The target is a bacterial DUF5659 domain-containing protein, possibly one domain of a longer chain: MGSSNAPPSCDGNYRTSDIYFAAFLKTAGVTFIGTEVDEEDQRRTVFLFENTETMRDLRNKYFNRTAKVAALSYADEVKALKSMTFGGGRRQGGG

The starting binder is a nanobody of 122 residues: QVQLVESGGGSAQPGGSLRLSCAVSGSGSIIQNVGWFRQAPGKQRELVARIFSNVDYINYADSVKGRFTISRDNGWNTVYLQSNSLKPEDSAVYYCNVRVRNIITGESADYWGQGTQVTVSS

Folding the sequences together gives this model.
């Protein structure tokens, strides 16, 4: 099991604070794992996704500006993720 | 809520073709992607092809590129896997998988068919 035997919840996840890219991934159905508070900026939410070949291909399409997405579905996911950022750390930790 | 009906499996000669169909029905859910997976005896289930509805993306396993084509009708009622140039190593149970987003809760869920056998004679 070499050095790659890190816990699944920490190892191999994709992290992004780009809420619009995160919404794109959610719209496509890439598995959303949850959120963390940014270590460098505690006001910033970090979104976690499975780090699969599919996610990386979609990332390439998104940042190369060649991705196409269903407009209302994307807007819904943007709104959902934005609702997770207000008081995110406290609300996620304490409910 | 979501129902899957697979069809089109059967026997083929090497070099032959089969067309698999996955009929998808249900309400209150938005299809995010539909995939075909396969599992041979003693092996792990593997992705064959996946087509995405809300983004313009199709993924194929390397072992089937150029031979298999995934497609769908206009309404996403049926997703097809056209399997050409079949080889004995393509013999497996083929499963349809649909990933949906629930309109009300926003949560994603996977649904699996019961599978359809594809047998390519050696």
């Amino acid at each position: 099991m070499g050095s790659s035997n890190a816990p699944p919840s920490c190892d191999g996840n994709y992290r992004t604070s780009d809420i619009y890219f995160a919404a794109f991934l959610k719209t496509a159905g890439v598995t959303f794992i949850g959120t963390e508070v940014d270590e460098e900026d505690q006001r910033r939410t970090v979104f976690l996704f499975e780090n699969t070949e599919t996610m990386r291909d979609l990332r390439n399409k998104y940042f190369n500006r060649t991705a196409k997405v269903a407009a209302l579905s994307y807007a819904d996911e943007v709104k959902a993720l934005k609702s997770m950022t207000f008081g995110g750390g406290r609300r996620q930790g304490g409910g | 809520q979501v129902q899957l009906v697979e069809s089109g499996g059967g026997s083929a000669q090497p070099g032959g073709s089969l067309r698999l169909s996955c009929a998808v029905s249900g309400s209150g859910s938005i299809i995010q992607n539909v995939g075909w997976f396969r599992q041979a005896p003693g092996k792990q289930r593997e992705l064959v092809a996946r087509i995405f509805s809300n983004v313009d993306y199709i993924n194929y396993a390397d072992s089937v590129k150029g031979r298999f084509t995934i497609s769908r009708d206009n309404g996403w009622n049926t997703v097809y896997l056209q399997s050409n140039s079949l080889k004995p190593e393509d013999s497996a149970v083929y499963y349809c998988n649909v990933r949906v987003r629930n309109i009300i809760t926003g949560e994603s869920a996977d649904y699996w068919g019961q599978g359809t056998q594809v047998t390519v004679s050696s």

The site is largely helical. On the target, Phe24, Ala28, Leu58 and Val69 offer nonpolar surface, the stretch from Lys26 to Thr31 exposes backbone groups, and Glu53, Asp57, Lys61 and Glu77 supply charges. The nanobody meets it with Gln32 and Asn33 of CDR1, several CDR2 residues between Phe52 and Tyr57, and Arg99 and Arg101 of CDR3. Numbering is sequential along each chain and follows no antibody scheme.

All structures and binding outcomes here are computational predictions, not experimental measurements. Each design is compared with the parent sequence, the best so far, and mutations always refer to the binder.

## Design 1: N54M

The mutation N54M is favored by the calculation and enters the parent sequence. Like asparagine, Met54 in CDR2 lies against the target's Thr27 and Ala70 and forms a main-chain hydrogen bond with Ala70. Since the partners are unchanged, the likely advantage is that a nonpolar side chain suits their methyl groups better than an amide does.

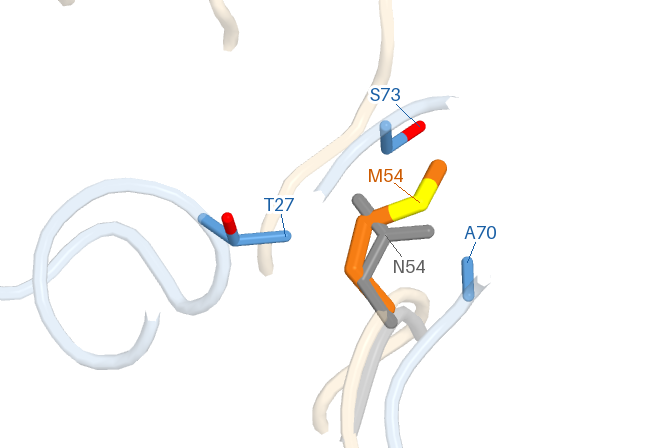
N54M beside Thr27, Ala70 and Ser73, with the old side chain gray, the new one orange and target residues blue. These views use one predicted model apiece and draw its polar contacts as dashes; the discussion ignores those that don't recur across predictions.

## Design 2: Q32L

Q32L gives a predicted loss. The binder's Gln32 hydrogen-bonds to the target backbone at Lys26 and Thr27 and rests on Gly29. Leucine keeps only the Gly29 contact, and its lack of a polar group probably explains the result.

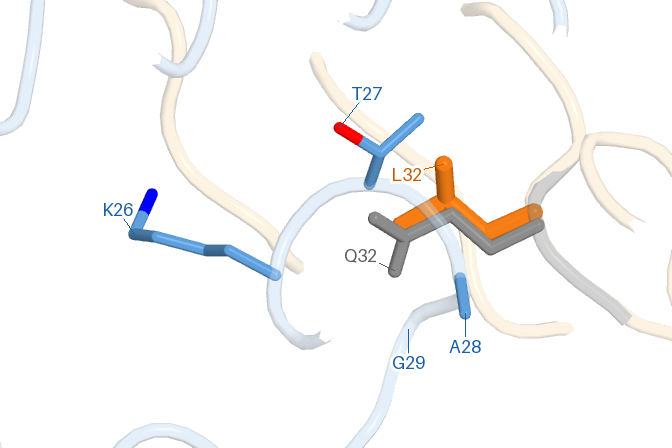
Q32L with target residues Lys26 to Gly29.

## Design 3: V55F, D56E, G106W

Together, V55F, D56E and G106W come out far behind in the prediction, and no reliable pose emerges. In the parent, Val55 sits among the target's Phe24, Ala28 and Val69, Asp56 pairs its backbone with that of target Lys68, and Gly106 of CDR3 grazes target Lys26. All three side chains grow, so crowding is plausible, but no single mutation can be blamed.

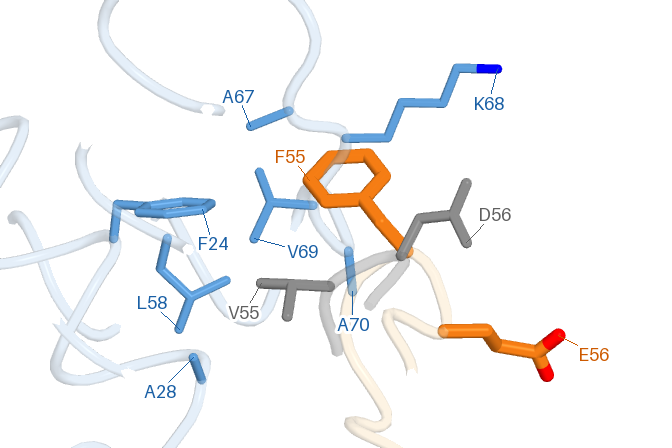
V55F and D56E laid onto the parent's pose, near target Phe24, Ala28, Lys68 and Val69.

## Design 4: F52R, D56R, Y57L

The combination F52R, D56R and Y57L is strongly disfavored by the calculation, leaving the binder without a dependable placement. It removes the Phe52 ring from the target's Ala28 and Thr54, and the Tyr57 ring from the target's Thr54, Asp57 and Leu58. It also reverses the charge at binder position 56, near target Lys61 and Lys68. These effects cannot be separated here.

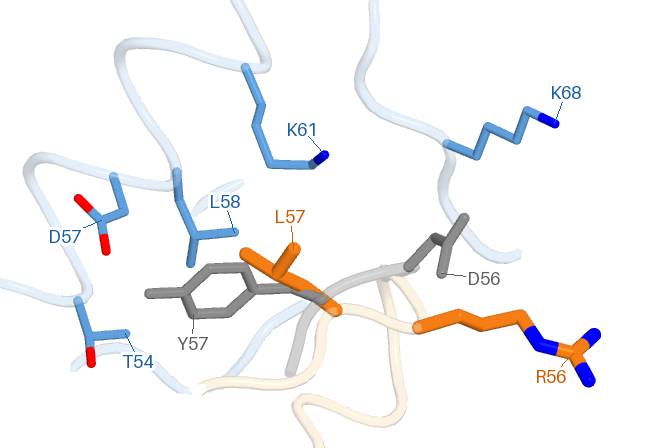
D56R and Y57L superimposed on the parent's pose, with target Thr54, Asp57, Leu58, Lys61 and Lys68.

## Design 5: N59Y

N59Y brings a predicted gain and is carried forward. Asn59 of CDR2 only brushes target Thr54, whereas the longer tyrosine packs against target Glu53. The binder's Asp56 also gains a salt bridge and a backbone hydrogen bond with target Lys61, and touches target Ala67. The ring may both extend the interface and help seat the loop.

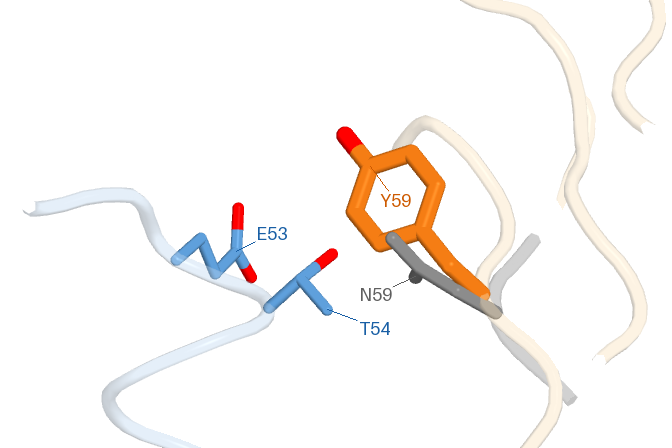
N59Y next to target Glu53 and Thr54.

## Design 6: D110T

With D110T, the prediction is essentially unchanged, and the parent stands. Neither side chain at this CDR3 position holds a contact with the target. Elsewhere, binder Tyr59 gains a hydrogen bond to target Glu53 while binder Arg99 loses one to target Thr31.

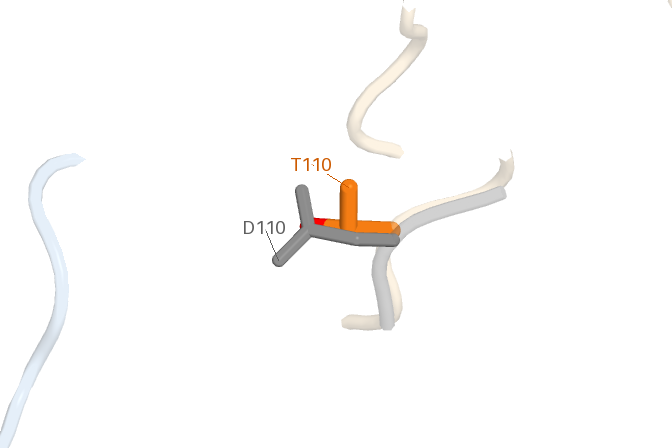
D110T, with no target residue close enough to draw.

## Design 7: V55I, Y59F

The pair V55I and Y59F is disfavored by the calculation. Ile55 meets the same target residues as valine, and Phe59 still lies on target Glu53. Although binder Tyr57 picks up target Lys61, Asp56 loses its salt bridge to that lysine, its contact with target Ala67 and a hydrogen bond to the Lys68 backbone. Either the added methylene or the missing hydroxyl could be shifting the loop.

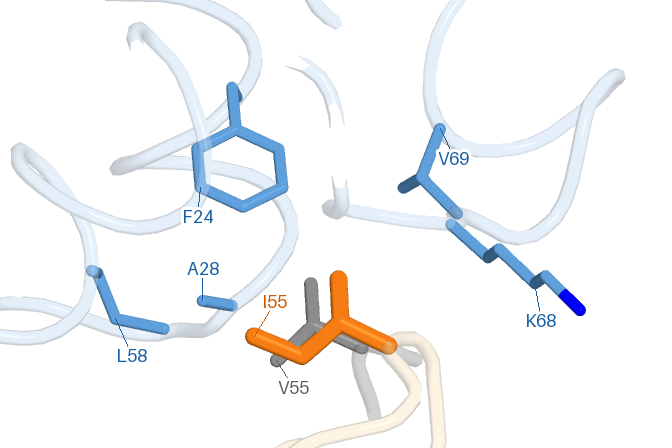
V55I among target Phe24, Ala28, Leu58 and Val69.

## Design 8: Q32H

Q32H produces a large predicted loss. Histidine still touches target Gly29 but lacks glutamine's hydrogen bond to the backbone of target Lys26. As leucine also loses this bond, the position seems to need a flexible donor of the right reach. The contacts do not explain why histidine fares worse than leucine.

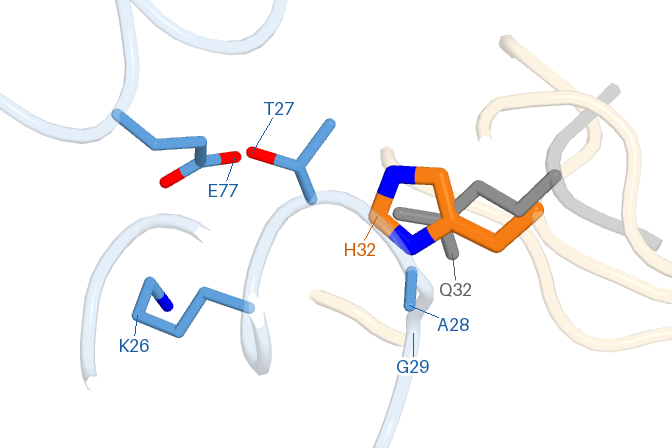
Q32H near target Lys26, Thr27 and Gly29.

## Design 9: R99H

R99H comes out behind in the prediction. His99 in CDR3 preserves arginine's packing and backbone hydrogen bond at target Gly29, but no longer touches or bonds to target Thr31, presumably because it is shorter. Binder Asp56 also lets go of target Lys61 and Ala67.

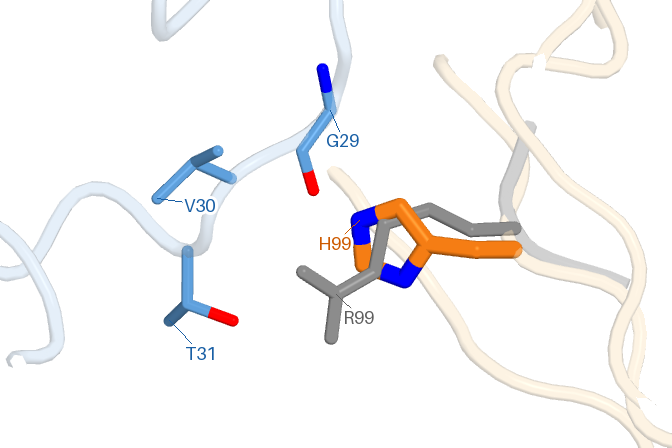
R99H alongside target Gly29, Val30 and Thr31.

## Design 10: F52I

The calculation strongly disfavors F52I. Phenylalanine spans the target's Ala28 and Thr54, while isoleucine reaches only Ala28. Binder Asn33 loses its hydrogen bond to the Ala28 backbone, and binder Asp56 its bonds to target Lys61. Hydrophobicity alone appears insufficient: a flat ring may support the arrangement of both CDR1 and CDR2.

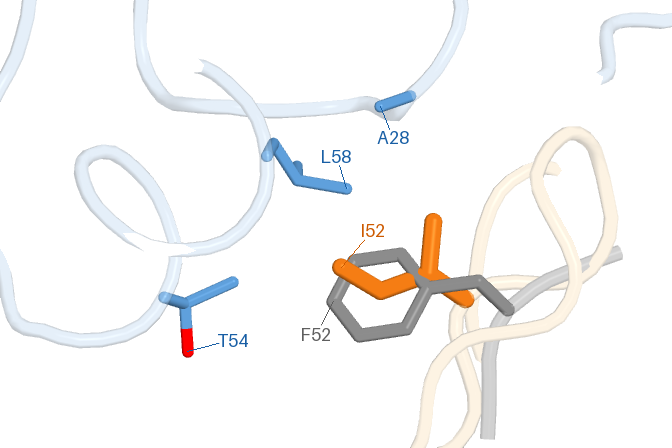
F52I with target Ala28, Thr54 and Leu58.

## Design 11: N102G, D110T

N102G with D110T leaves the prediction about level, and neither is kept. Both CDR3 positions lack lasting target contacts before and after. The hydrogen bond from binder Arg99 to target Thr31 again disappears without evident cost, so that bond alone probably does not explain the R99H result.

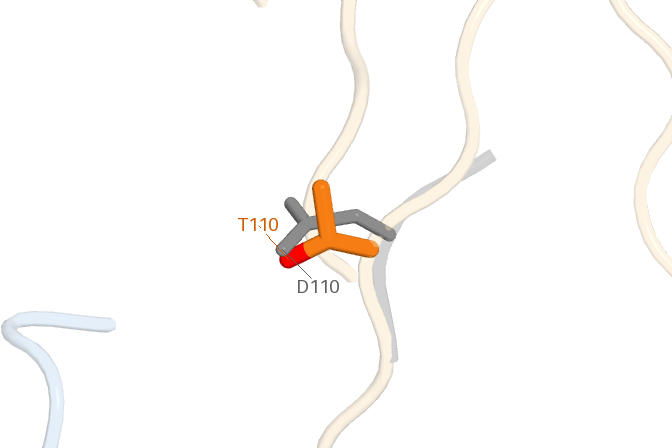
D110T, which has no target residue near enough to show.

## Design 12: M54L, I58T

M54L and I58T come out ahead in the prediction, and both join the parent sequence. Leu54 retains methionine's contacts with the target's Thr27 and Ala70, including the main-chain bond, and adds Ser73. Binder position 58 makes no stable contact as either residue. A closer fit by the branched leucine is plausible, although an indirect effect of Thr58 cannot be excluded.

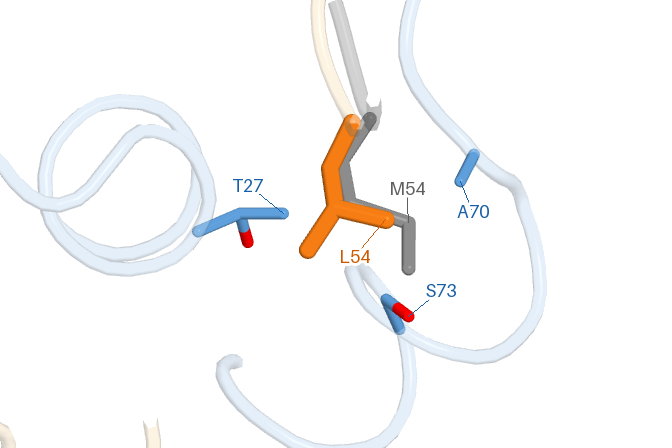
M54L against target Thr27, Ala70 and Ser73.

## Design 13: Y57L

For Y57L, the calculation finds little difference, so tyrosine stays. Leucine still packs against the target's Asp57 and Leu58 but gives up target Thr54 and the hydrogen bond to Asp57. Its neighbors may compensate, as binder Phe52 and Val55 now reach target Leu58, and binder Tyr59 reaches target Thr54. This tolerance suggests that the arginines were the greater problem in design 4.

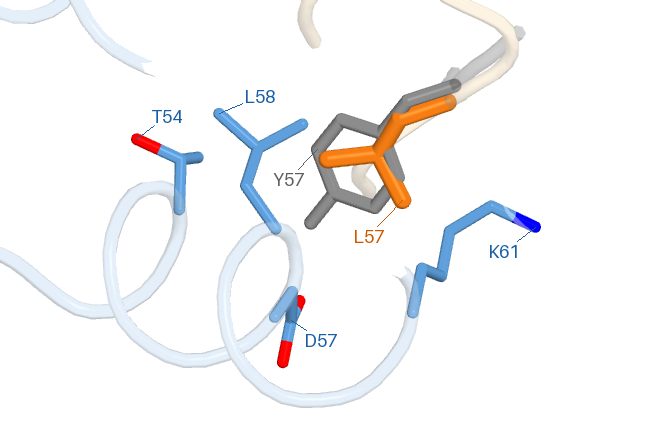
Y57L beside target Thr54, Asp57, Leu58 and Lys61.

## Design 14: F52Y, S53A, I104R

The triple mutation F52Y, S53A and I104R yields a predicted gain and becomes the parent sequence. Tyr52 keeps a ring on target Ala28 but leaves target Thr54, which binder Tyr59 now covers. Binder positions 53 and 104 have no persistent target contact in either form. The contacts do not reveal which mutation helps.

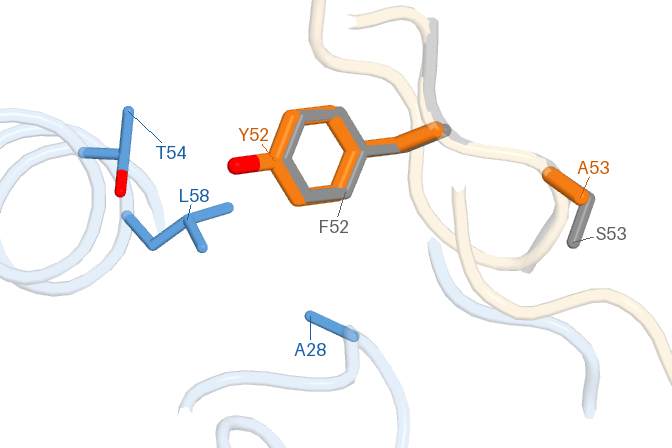
F52Y and S53A near target Ala28, Thr54 and Leu58.

## Design 15: Y52F, V55I, Y59N

Combining Y52F, V55I and Y59N results in a predicted loss. Phe52 regains target Thr54, and Ile55 adds target Leu58. However, Asn59 trades tyrosine's packing on target Glu53 and Thr54, and its hydrogen bond to Glu53, for a hydrogen bond to Thr54. Binder Tyr57 also slips off target Lys61. Reversing the favorable N59Y is a likely contributor, though the other mutations may share the cost.

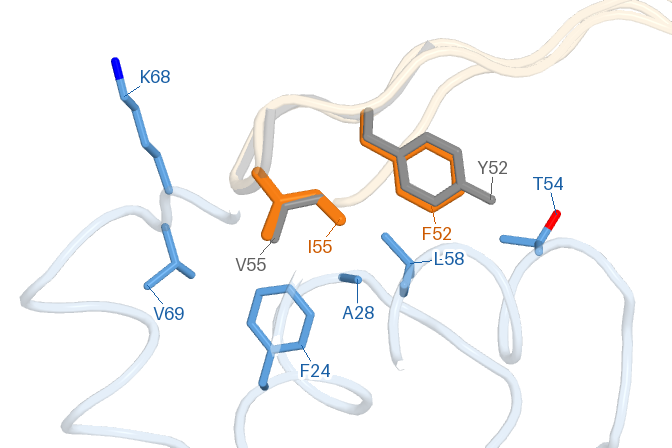
V55I and Y52F with target Phe24, Ala28, Thr54, Leu58 and Val69.

## Design 16: Y57E, Y59L

Y57E and Y59L together fall far behind in the prediction. Glu57 forms a salt bridge with target Lys61 and still touches target Leu58, but loses target Thr54 and Asp57. Leu59 packs on those two residues and abandons target Glu53, while binder Asp56 loses its backbone bond to target Lys61. The new ion pair does not offset the changes, perhaps because both rings are gone and a carboxylate now lies near the target's Asp57.

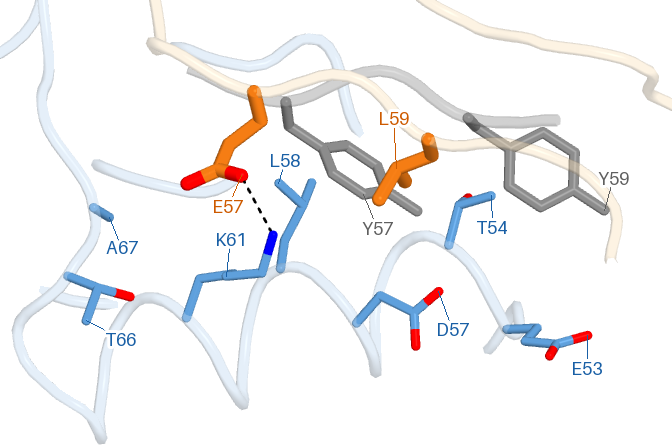
Y57E and Y59L facing target Glu53, Thr54, Asp57, Leu58 and Lys61.

## Design 17: N33D

N33D is disfavored by the calculation. The binder's Asn33 hydrogen-bonds to the backbone of target Ala28, while aspartate holds no contact, probably because it cannot donate a hydrogen to a carbonyl. Binder Gln32, Tyr52 and Tyr57 also lose their respective contacts with target Lys26, Ala28 and Lys61. New bonds from binder Arg101 to the target backbone at Lys26 and Thr27 do not make up the difference.

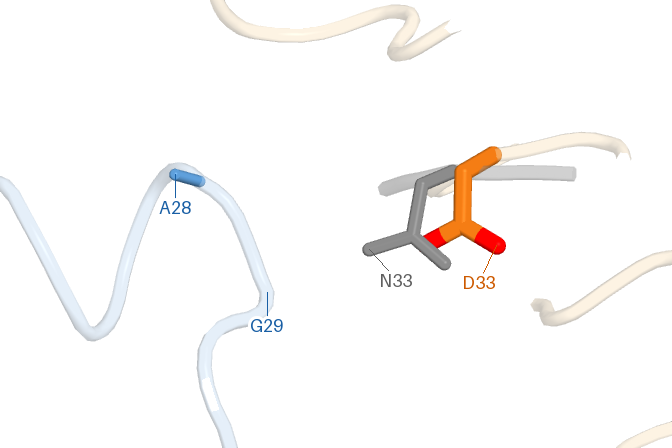
N33D next to target Ala28 and Gly29.

## Design 18: Q32F, L54N, Y57P

Q32F, L54N and Y57P lead to a large predicted loss, with no trustworthy pose. Phe32 cannot supply the side-chain hydrogen bond to target Lys26, and Asn54 returns an amide to the target's Thr27 and Ala70. Pro57 removes a broad contact with the target helix from Thr54 to Lys61 and may distort CDR2. Any of these could contribute.

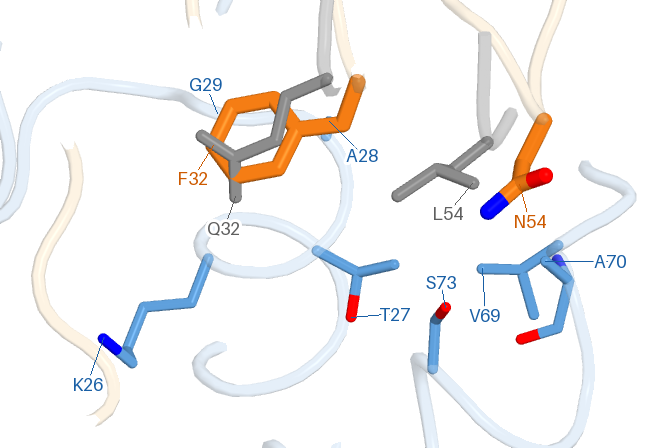
L54N and Q32F laid onto the parent's pose, near target Lys26, Thr27, Gly29, Ala70 and Ser73.

## Design 19: Y52R

The single mutation Y52R is strongly disfavored by the calculation, and the binder cannot be placed with confidence. It replaces the ring resting on target Ala28 with a flexible, charged chain, which is likely costly to bury there. Arginine at this position may therefore have been enough to upset design 4.

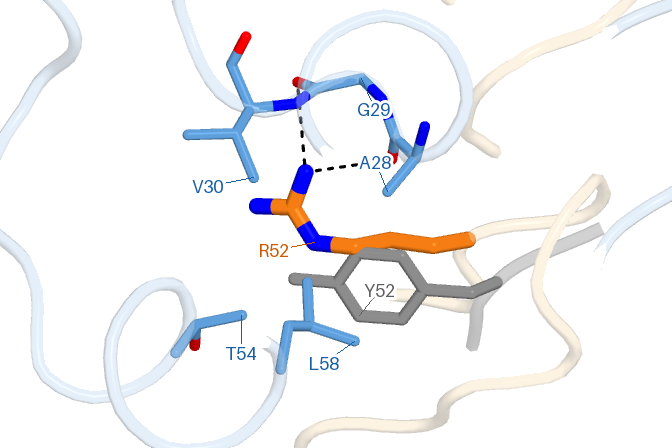
Y52R with target Ala28, Gly29, Val30, Thr54 and Leu58.

## The resulting binder

Design 14 is the best overall, far ahead of the start in the prediction and with a confidently modelled interface. It carries F52Y, S53A, N54L, I58T, N59Y and I104R: QVQLVESGGGSAQPGGSLRLSCAVSGSGSIIQNVGWFRQAPGKQRELVARIYALVDYTYYADSVKGRFTISRDNGWNTVYLQSNSLKPEDSAVYYCNVRVRNIRTGESADYWGQGTQVTVSS

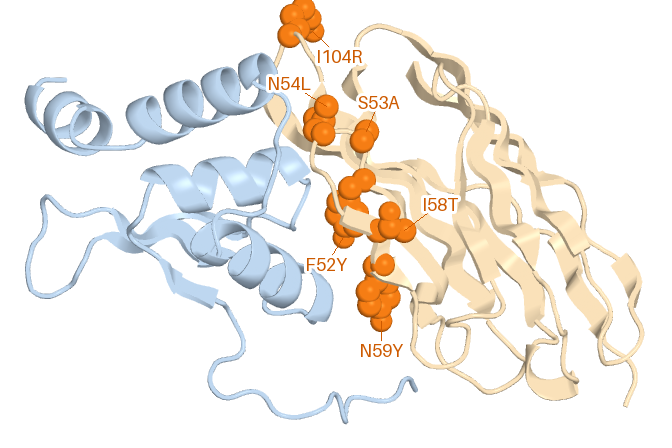
The whole final complex, with the target pale blue, the binder pale orange and side chains that differ from the start as orange spheres.

The predictions favor a binder that combines CDR2 packing with hydrogen bonds to the target's exposed backbone. In CDR2, they favor an aromatic ring at 52 over target Ala28, leucine or methionine at 54 against target Thr27 and Ala70, and tyrosine at 59 on target Glu53. Position 57 accepts tyrosine or leucine against target Leu58. Val55 and Asp56 are best retained, although their replacements are tested only in combinations.

Along the target backbone, the calculation prefers the amides of binder Gln32 and Asn33 and the long side chain of Arg99, while binder Arg101, never mutated, pairs with target Glu77. The changes it most clearly advises against are isoleucine or arginine at binder position 52, leucine or histidine at 32, aspartate at 33 and histidine at 99.